Edits to an antibody Fv against a bacterial HIT domain-containing protein

The target was a bacterial HIT domain-containing protein: MAIDVNNPCLFCNLPKNLPIQAENDLAFAVYDGFPVSPAHVLVIPKRHVANYFDLTSDELAAIQDLLVIMKKQVDEKFHPDGYNVGVNVGEPAGQSVFHVHVHLIPRYKGDVANPRGGVRGVIPSKQKY

The starting Fv, with its heavy chain (HC) and light chain (LC) each numbered sequentially, was: VH: QVQLVQSGAEVKKPGASVKVSCKASGYNFLLRFIHWVRQAPGQGLEWVGWISGGSGLTFYAQKFRGRVTMTRDTSISTAYMELSRLRSDDTAVYYCARLGLVGGPAVRGFAPWGRGTLVTVSS VL: QAVLTQPPSVSGAPGQRVTISCTGSSSNIGAGFGVHWYQQLPGTAPKLLIYENNQRPSGVPDRFSGSKSGTSASLAITGLQAEDEADYYCQSTDRSSSARVFGGGTQLTVL

Here is the predicted structure of the unmutated complex.
């Protein structure tokens, strides 16, 4: 396995403690190294591309296929009660690694007191409505 | 060993349809895509599209959208490509192929390939 | 028309070095998509020679090598042998069409 020293991207040079959980032609999945919930998954295109909106149509299809596969595996092992799916696009939206990664975040009853609003909580004062 | 075994040659008239099969063995069919690539006589390689073995999700090259349908039967690990409204310029060898996994972010090219299925369209 | 451009033919004598170019654009090779190379002997399916620009699968001799620069790629064959006489194709992905794309092919003749 060659490491591309001219590309320091975390997802292009995965550390040994992030084993690949599933893989298809254009994408792979890992558990997040800093999970917000048990079995928090990242689904990541193999190509180094920073912006979700620069993904090709077949990359999007491959990512969706792998999200379905990973949801099934997580359902079987961890039995979550729901999921949040999301992508941070750009630094103002909280992207800190500039290689696309789609979050699949399992949710468990009681993991927060008031989960209503879901992804609206990216602006915490606006989560409740 | 990973093998892709294709159905036999077909002769069709213009306007007909053809359905080519590709039986996979030696790997978990449900975790991989099958790609289809064609080659007209004396010509280069042309990608047609892929199907996910597990989900059945498809993606077709724009040239073939509306005429190609890819399906699969998971119980026999077999992918199918059907091309409708055939024209003489659809005469080609149709290959199925799979991408290899690297266990990392790299994309491995097409290997293995099926041996190909010749489809001849003539009046 | 092939999206990736290859010379139609190249030739070399046994023992020599030949190169085969693959010219793309900013929408494919220049967008960071890897380049793969295939050898096709007459009457056979293509065989993978090089993947992701410069990686050799097991069983491919090290006299085959690949490189990529900008919007172009190159396959090099050193120590040319008679059995290298074949057609060679490059392949990548094109962002604008969302398609896998092949070069038009290069016929290598060993003289």

All structures and binding effects described here were predicted by computer rather than measured.

The first mutant, HC W50->R in CDR-H2, left predicted binding essentially unchanged. The tryptophan had rested against target D58 and A61. Arginine gave up A61 but stayed against D58 and formed a salt bridge with it, while HC F33 also reached D58. The new charge pair may have merely compensated for the loss of a broad aromatic surface. The starting sequence remained the best design so far.

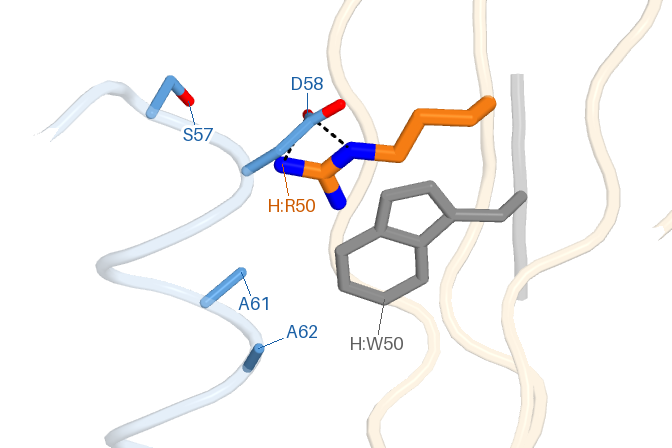
HC W50->R is shown with the old side chain in gray, the new one in orange, and target S57, D58, A61 and A62 in blue. Throughout, dashed lines are the polar contacts of just the one model drawn; the text goes by what most predictions agree on, which may be fewer bonds.

HC R32->K, in CDR-H1, was predicted to be tolerated, with no gain. Where arginine had only grazed target D25, lysine lay against it and made a salt bridge. Meanwhile, in CDR-H3, HC L101 lost contact with target E23, and HC P105 with target C12. A gain in one loop plausibly offset losses in another, and the edit was not kept.

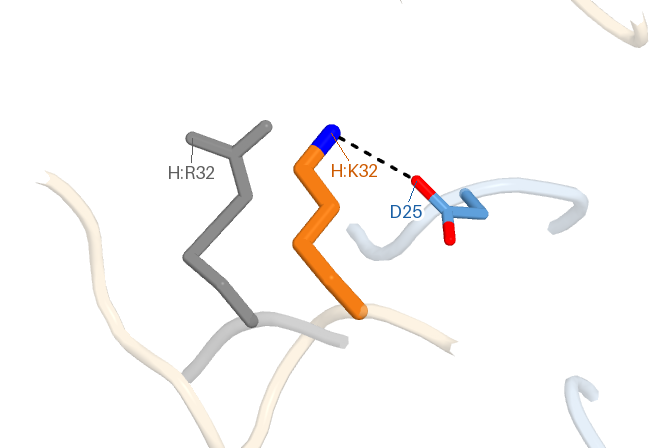
HC R32->K is shown beside target D25.

With HC V102->R, in CDR-H3, predicted binding stayed about the same. Valine had made only glancing contact with target E23, and so did arginine. Opposite charges can pair when their geometry allows it, but no salt bridge appeared here. Valine was retained.

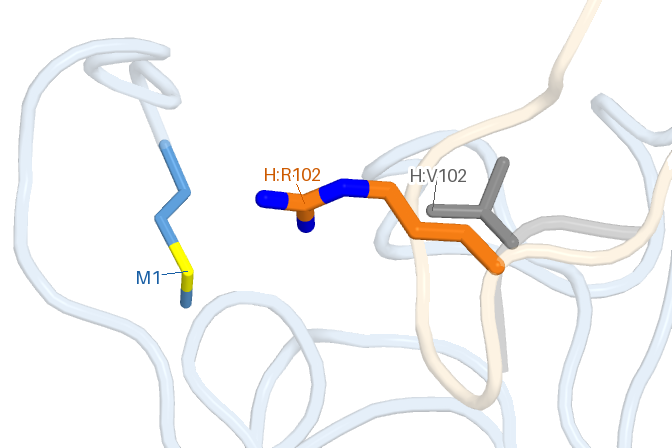
HC V102->R is shown with target M1.

The CDR-H1 edit HC L31->H made no appreciable difference to predicted binding. Leucine had brushed target E23 and N24, and histidine brushed these along with target I69 and Q73. Neither side chain settled firmly against the surface, which probably explains why being near more residues brought no benefit. The edit was set aside.

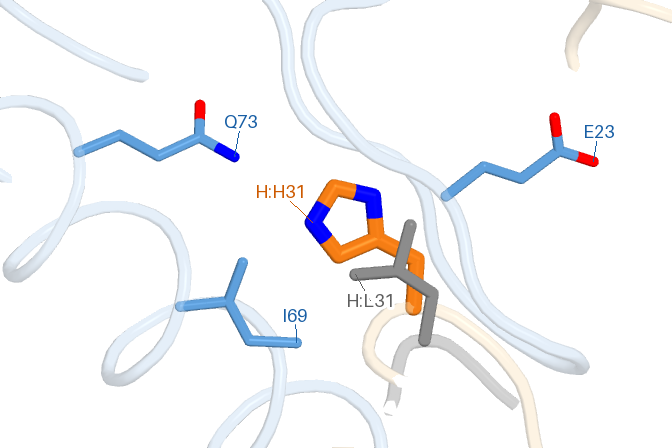
HC L31->H is shown with target E23, I69 and Q73.

HC R32->H returned to an earlier CDR-H1 position, and predicted binding was unchanged. Unlike the loosely placed arginine, histidine sat against target D25 and hydrogen-bonded to it. The Fv shifted on the target, so that HC L31 met target N24 and made a backbone-to-backbone hydrogen bond with D25, and HC F33 met target D58. In exchange, HC L101 left target E23, and HC P105 left target C12 and F28. As with lysine, closer engagement by CDR-H1 seemed to come at the expense of CDR-H3, and arginine stayed.

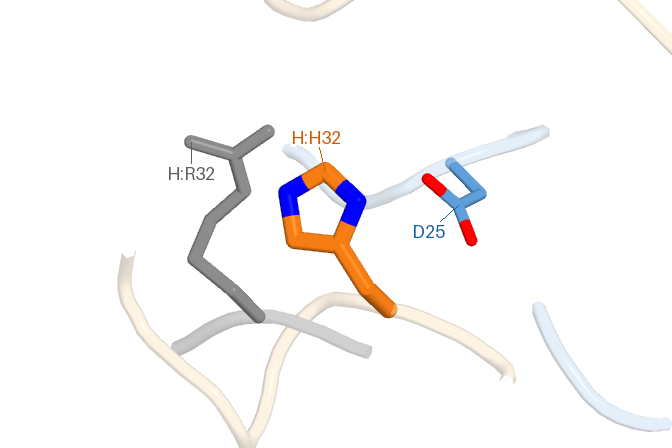
HC R32->H is shown next to target D25.

The mutant LC F33->I, in CDR-L1, was predicted to bind more tightly. Phenylalanine had pressed against target R47 and T56, whereas the smaller isoleucine only skimmed them, so the local contacts did not explain the gain. The Fv shifted, however. HC L31 gained contact with target N24 and a backbone hydrogen bond with target D25, and HC R32 settled against D25. Contacts were lost between HC F33 and target D25, HC L101 and target E23, and HC P105 and target C12. Removing the bulky ring may have allowed a better overall fit. This mutant became the best design so far.

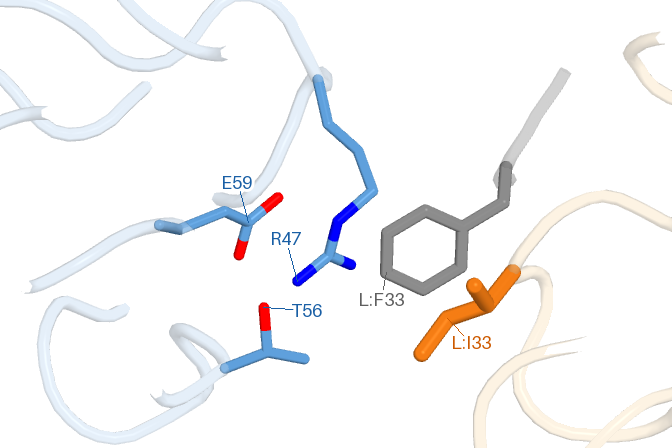
LC F33->I is shown with target R47, T56 and E59.

On that background, LC R100->H in CDR-L3 was predicted to impair binding. Arginine had formed a salt bridge with target D58. Histidine, which is shorter and mostly uncharged at neutral pH, offered only a hydrogen bond. The backbone bond between HC L31 and target D25 also disappeared, although the HC G103 backbone gained one to target E23. Losing the charge pair was the likeliest cause, and arginine was kept.

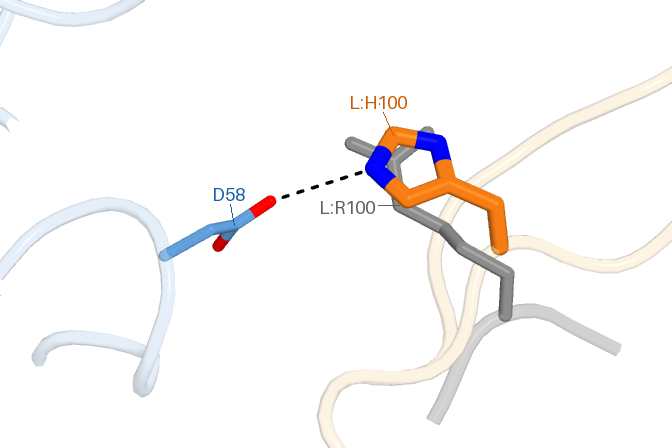
LC R100->H is shown beside target D58.

HC G54->F, in CDR-H2, greatly improved predicted binding. Glycine, lacking a side chain, had made no lasting contact with the target. Phenylalanine lay across target D65, V68 and I69, and no contact was lost elsewhere. Residues three or four apart share a face of a helix, so V68 and I69 presented a nonpolar patch, and shielding it from water probably drove the gain. The edit joined LC F33->I in the best design so far.

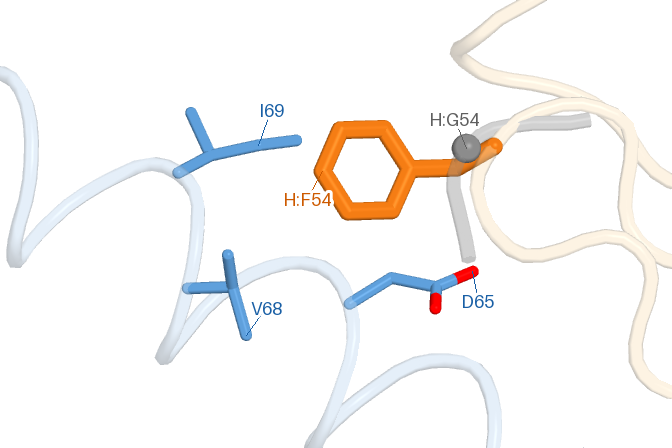
HC G54->F is shown with target D65, V68 and I69.

Next, LC S98->D in CDR-L3 was predicted to be advantageous. Serine had touched target S57 and hydrogen-bonded to both its backbone and its side chain. Aspartate preserved these interactions and added contact with target T56. Nearby, LC R95 came against T56 and gained hydrogen bonds to the backbone of target D54 and L55, while HC W50 lost a contact with S57. Target S57 lies at the start of a helix, where exposed backbone NH groups often favor a negative charge, and this may be why aspartate suited the site. The edit was carried forward with the previous two.

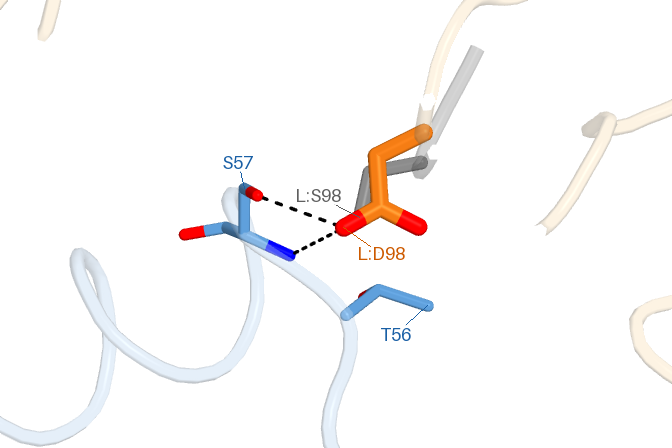
LC S98->D is shown with target T56 and S57.

At the same position, LC D98->Q reduced predicted binding. Glutamine still touched target T56 and S57 and bonded to the S57 backbone, but lost the hydrogen bond to its side chain. LC R95 gained a salt bridge with target D54 while losing its hold on target L55 and T56, and LC I33 lost the contact it had by then made with target R47. The longer, neutral side chain apparently matched the start of the helix less well, so aspartate stayed.

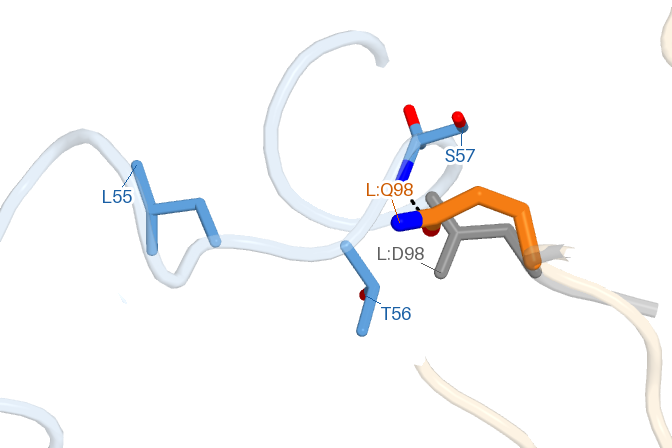
LC D98->Q is shown with target L55, T56 and S57.

HC L57->K, in CDR-H2, was predicted to be neutral for binding. Leucine scarcely reached target A61 in the best design so far, and lysine made fuller contact with it. Alanine offers only a methyl group and no partner for a charge, so there was probably little to gain. Leucine remained.

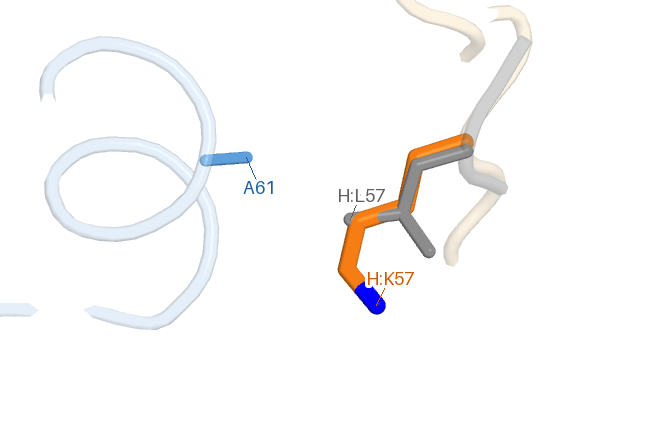
HC L57->K is shown near target A61.

For HC G104->W, in CDR-H3, predicted binding was about level with the best design so far. Glycine had lightly touched target A2 and I3, while tryptophan rested on target P15, F28 and K46. The contacts did not explain why this added surface failed to help, though replacing a glycine can strain a loop. The edit was not adopted.

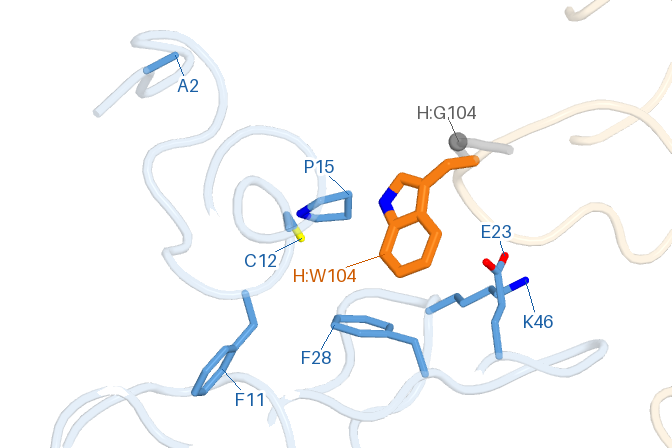
HC G104->W is shown among target residues including A2, P15, F28 and K46.

The CDR-L1 edit LC I33->L was predicted to be tolerated, without improving binding. Isoleucine had leaned on target R47, and leucine reached both R47 and target T56. The original phenylalanine had also touched both, which suggested that a modest aliphatic side chain mattered more here than contact with T56. Isoleucine was kept.

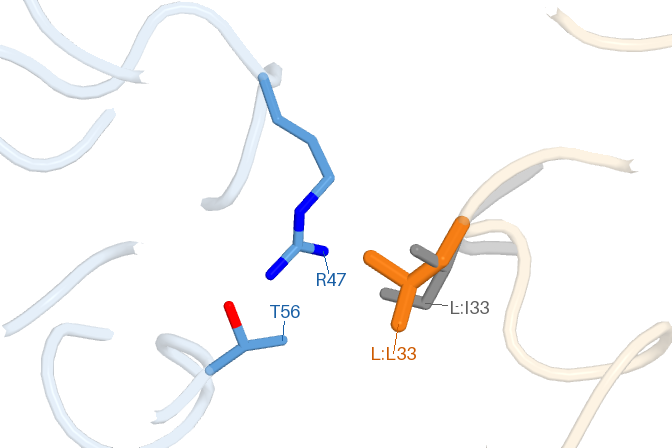
LC I33->L is shown with target R47 and T56.

HC F54->D, in CDR-H2, was predicted to be severely damaging. The ring's contacts with target D65, V68 and I69 vanished, and aspartate placed a negative charge close to that of D65. HC F33 also lost target A61, and LC I33 lost target R47. Uncovering the nonpolar patch and adding repulsion probably both contributed, although this mutant could not separate them. Phenylalanine was retained.

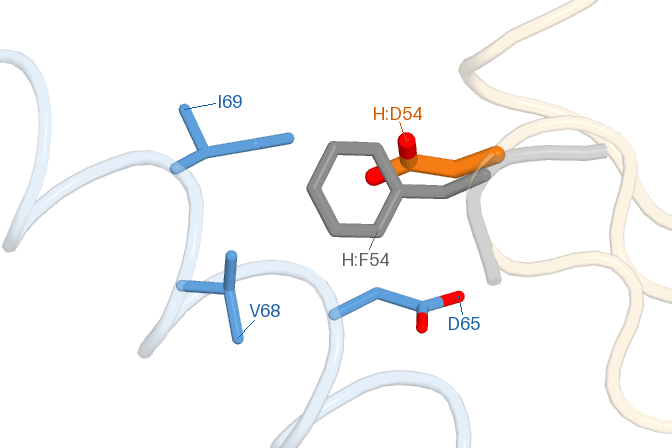
HC F54->D is shown with target D65, V68 and I69.

The best design overall carried HC G54->F + LC F33->I + LC S98->D and was predicted to bind far more tightly than the start, with a confidently modelled interface. Its sequence was: VH: QVQLVQSGAEVKKPGASVKVSCKASGYNFLLRFIHWVRQAPGQGLEWVGWISGFSGLTFYAQKFRGRVTMTRDTSISTAYMELSRLRSDDTAVYYCARLGLVGGPAVRGFAPWGRGTLVTVSS VL: QAVLTQPPSVSGAPGQRVTISCTGSSSNIGAGIGVHWYQQLPGTAPKLLIYENNQRPSGVPDRFSGSKSGTSASLAITGLQAEDEADYYCQSTDRSSDARVFGGGTQLTVL

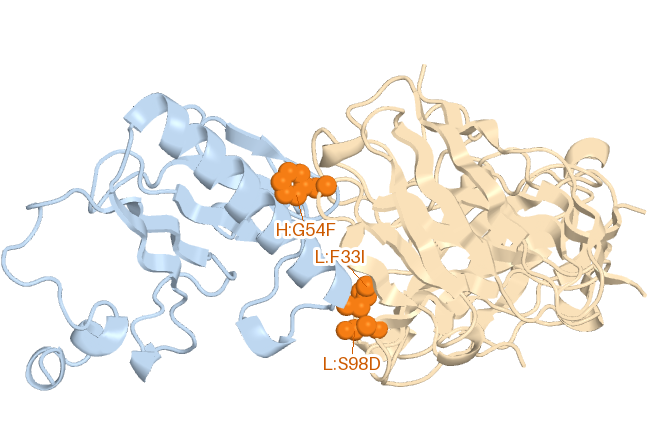
The whole final complex is shown with the target in pale blue, the Fv in pale orange, and the side chains that differ from the start as orange spheres.

Taken together, the predictions favored a binder that followed the target's helical stretch from S57 to I69 and matched its changing chemistry. The largest gain came from a big nonpolar side chain, phenylalanine, at HC position 54 over target V68 and I69. At the other end, they favored a short acidic residue at LC position 98 beside target T56 and S57, and arginine at LC position 100 to pair with target D58. LC position 33, near target R47, did best with isoleucine or leucine. In the final model, HC S52 and S55 also hydrogen-bonded to target D65, HC L31, R32 and F33 held target D25, and HC R108 paired with target E59, though most of these positions were never varied.

The predictions argued against an acidic residue at HC position 54, histidine at LC position 100, glutamine in place of aspartate at LC position 98, and phenylalanine at LC position 33. They gave no reward for extra positive charge at HC positions 50, 57 or 102, or for extra bulk at HC position 104, even where new contacts formed.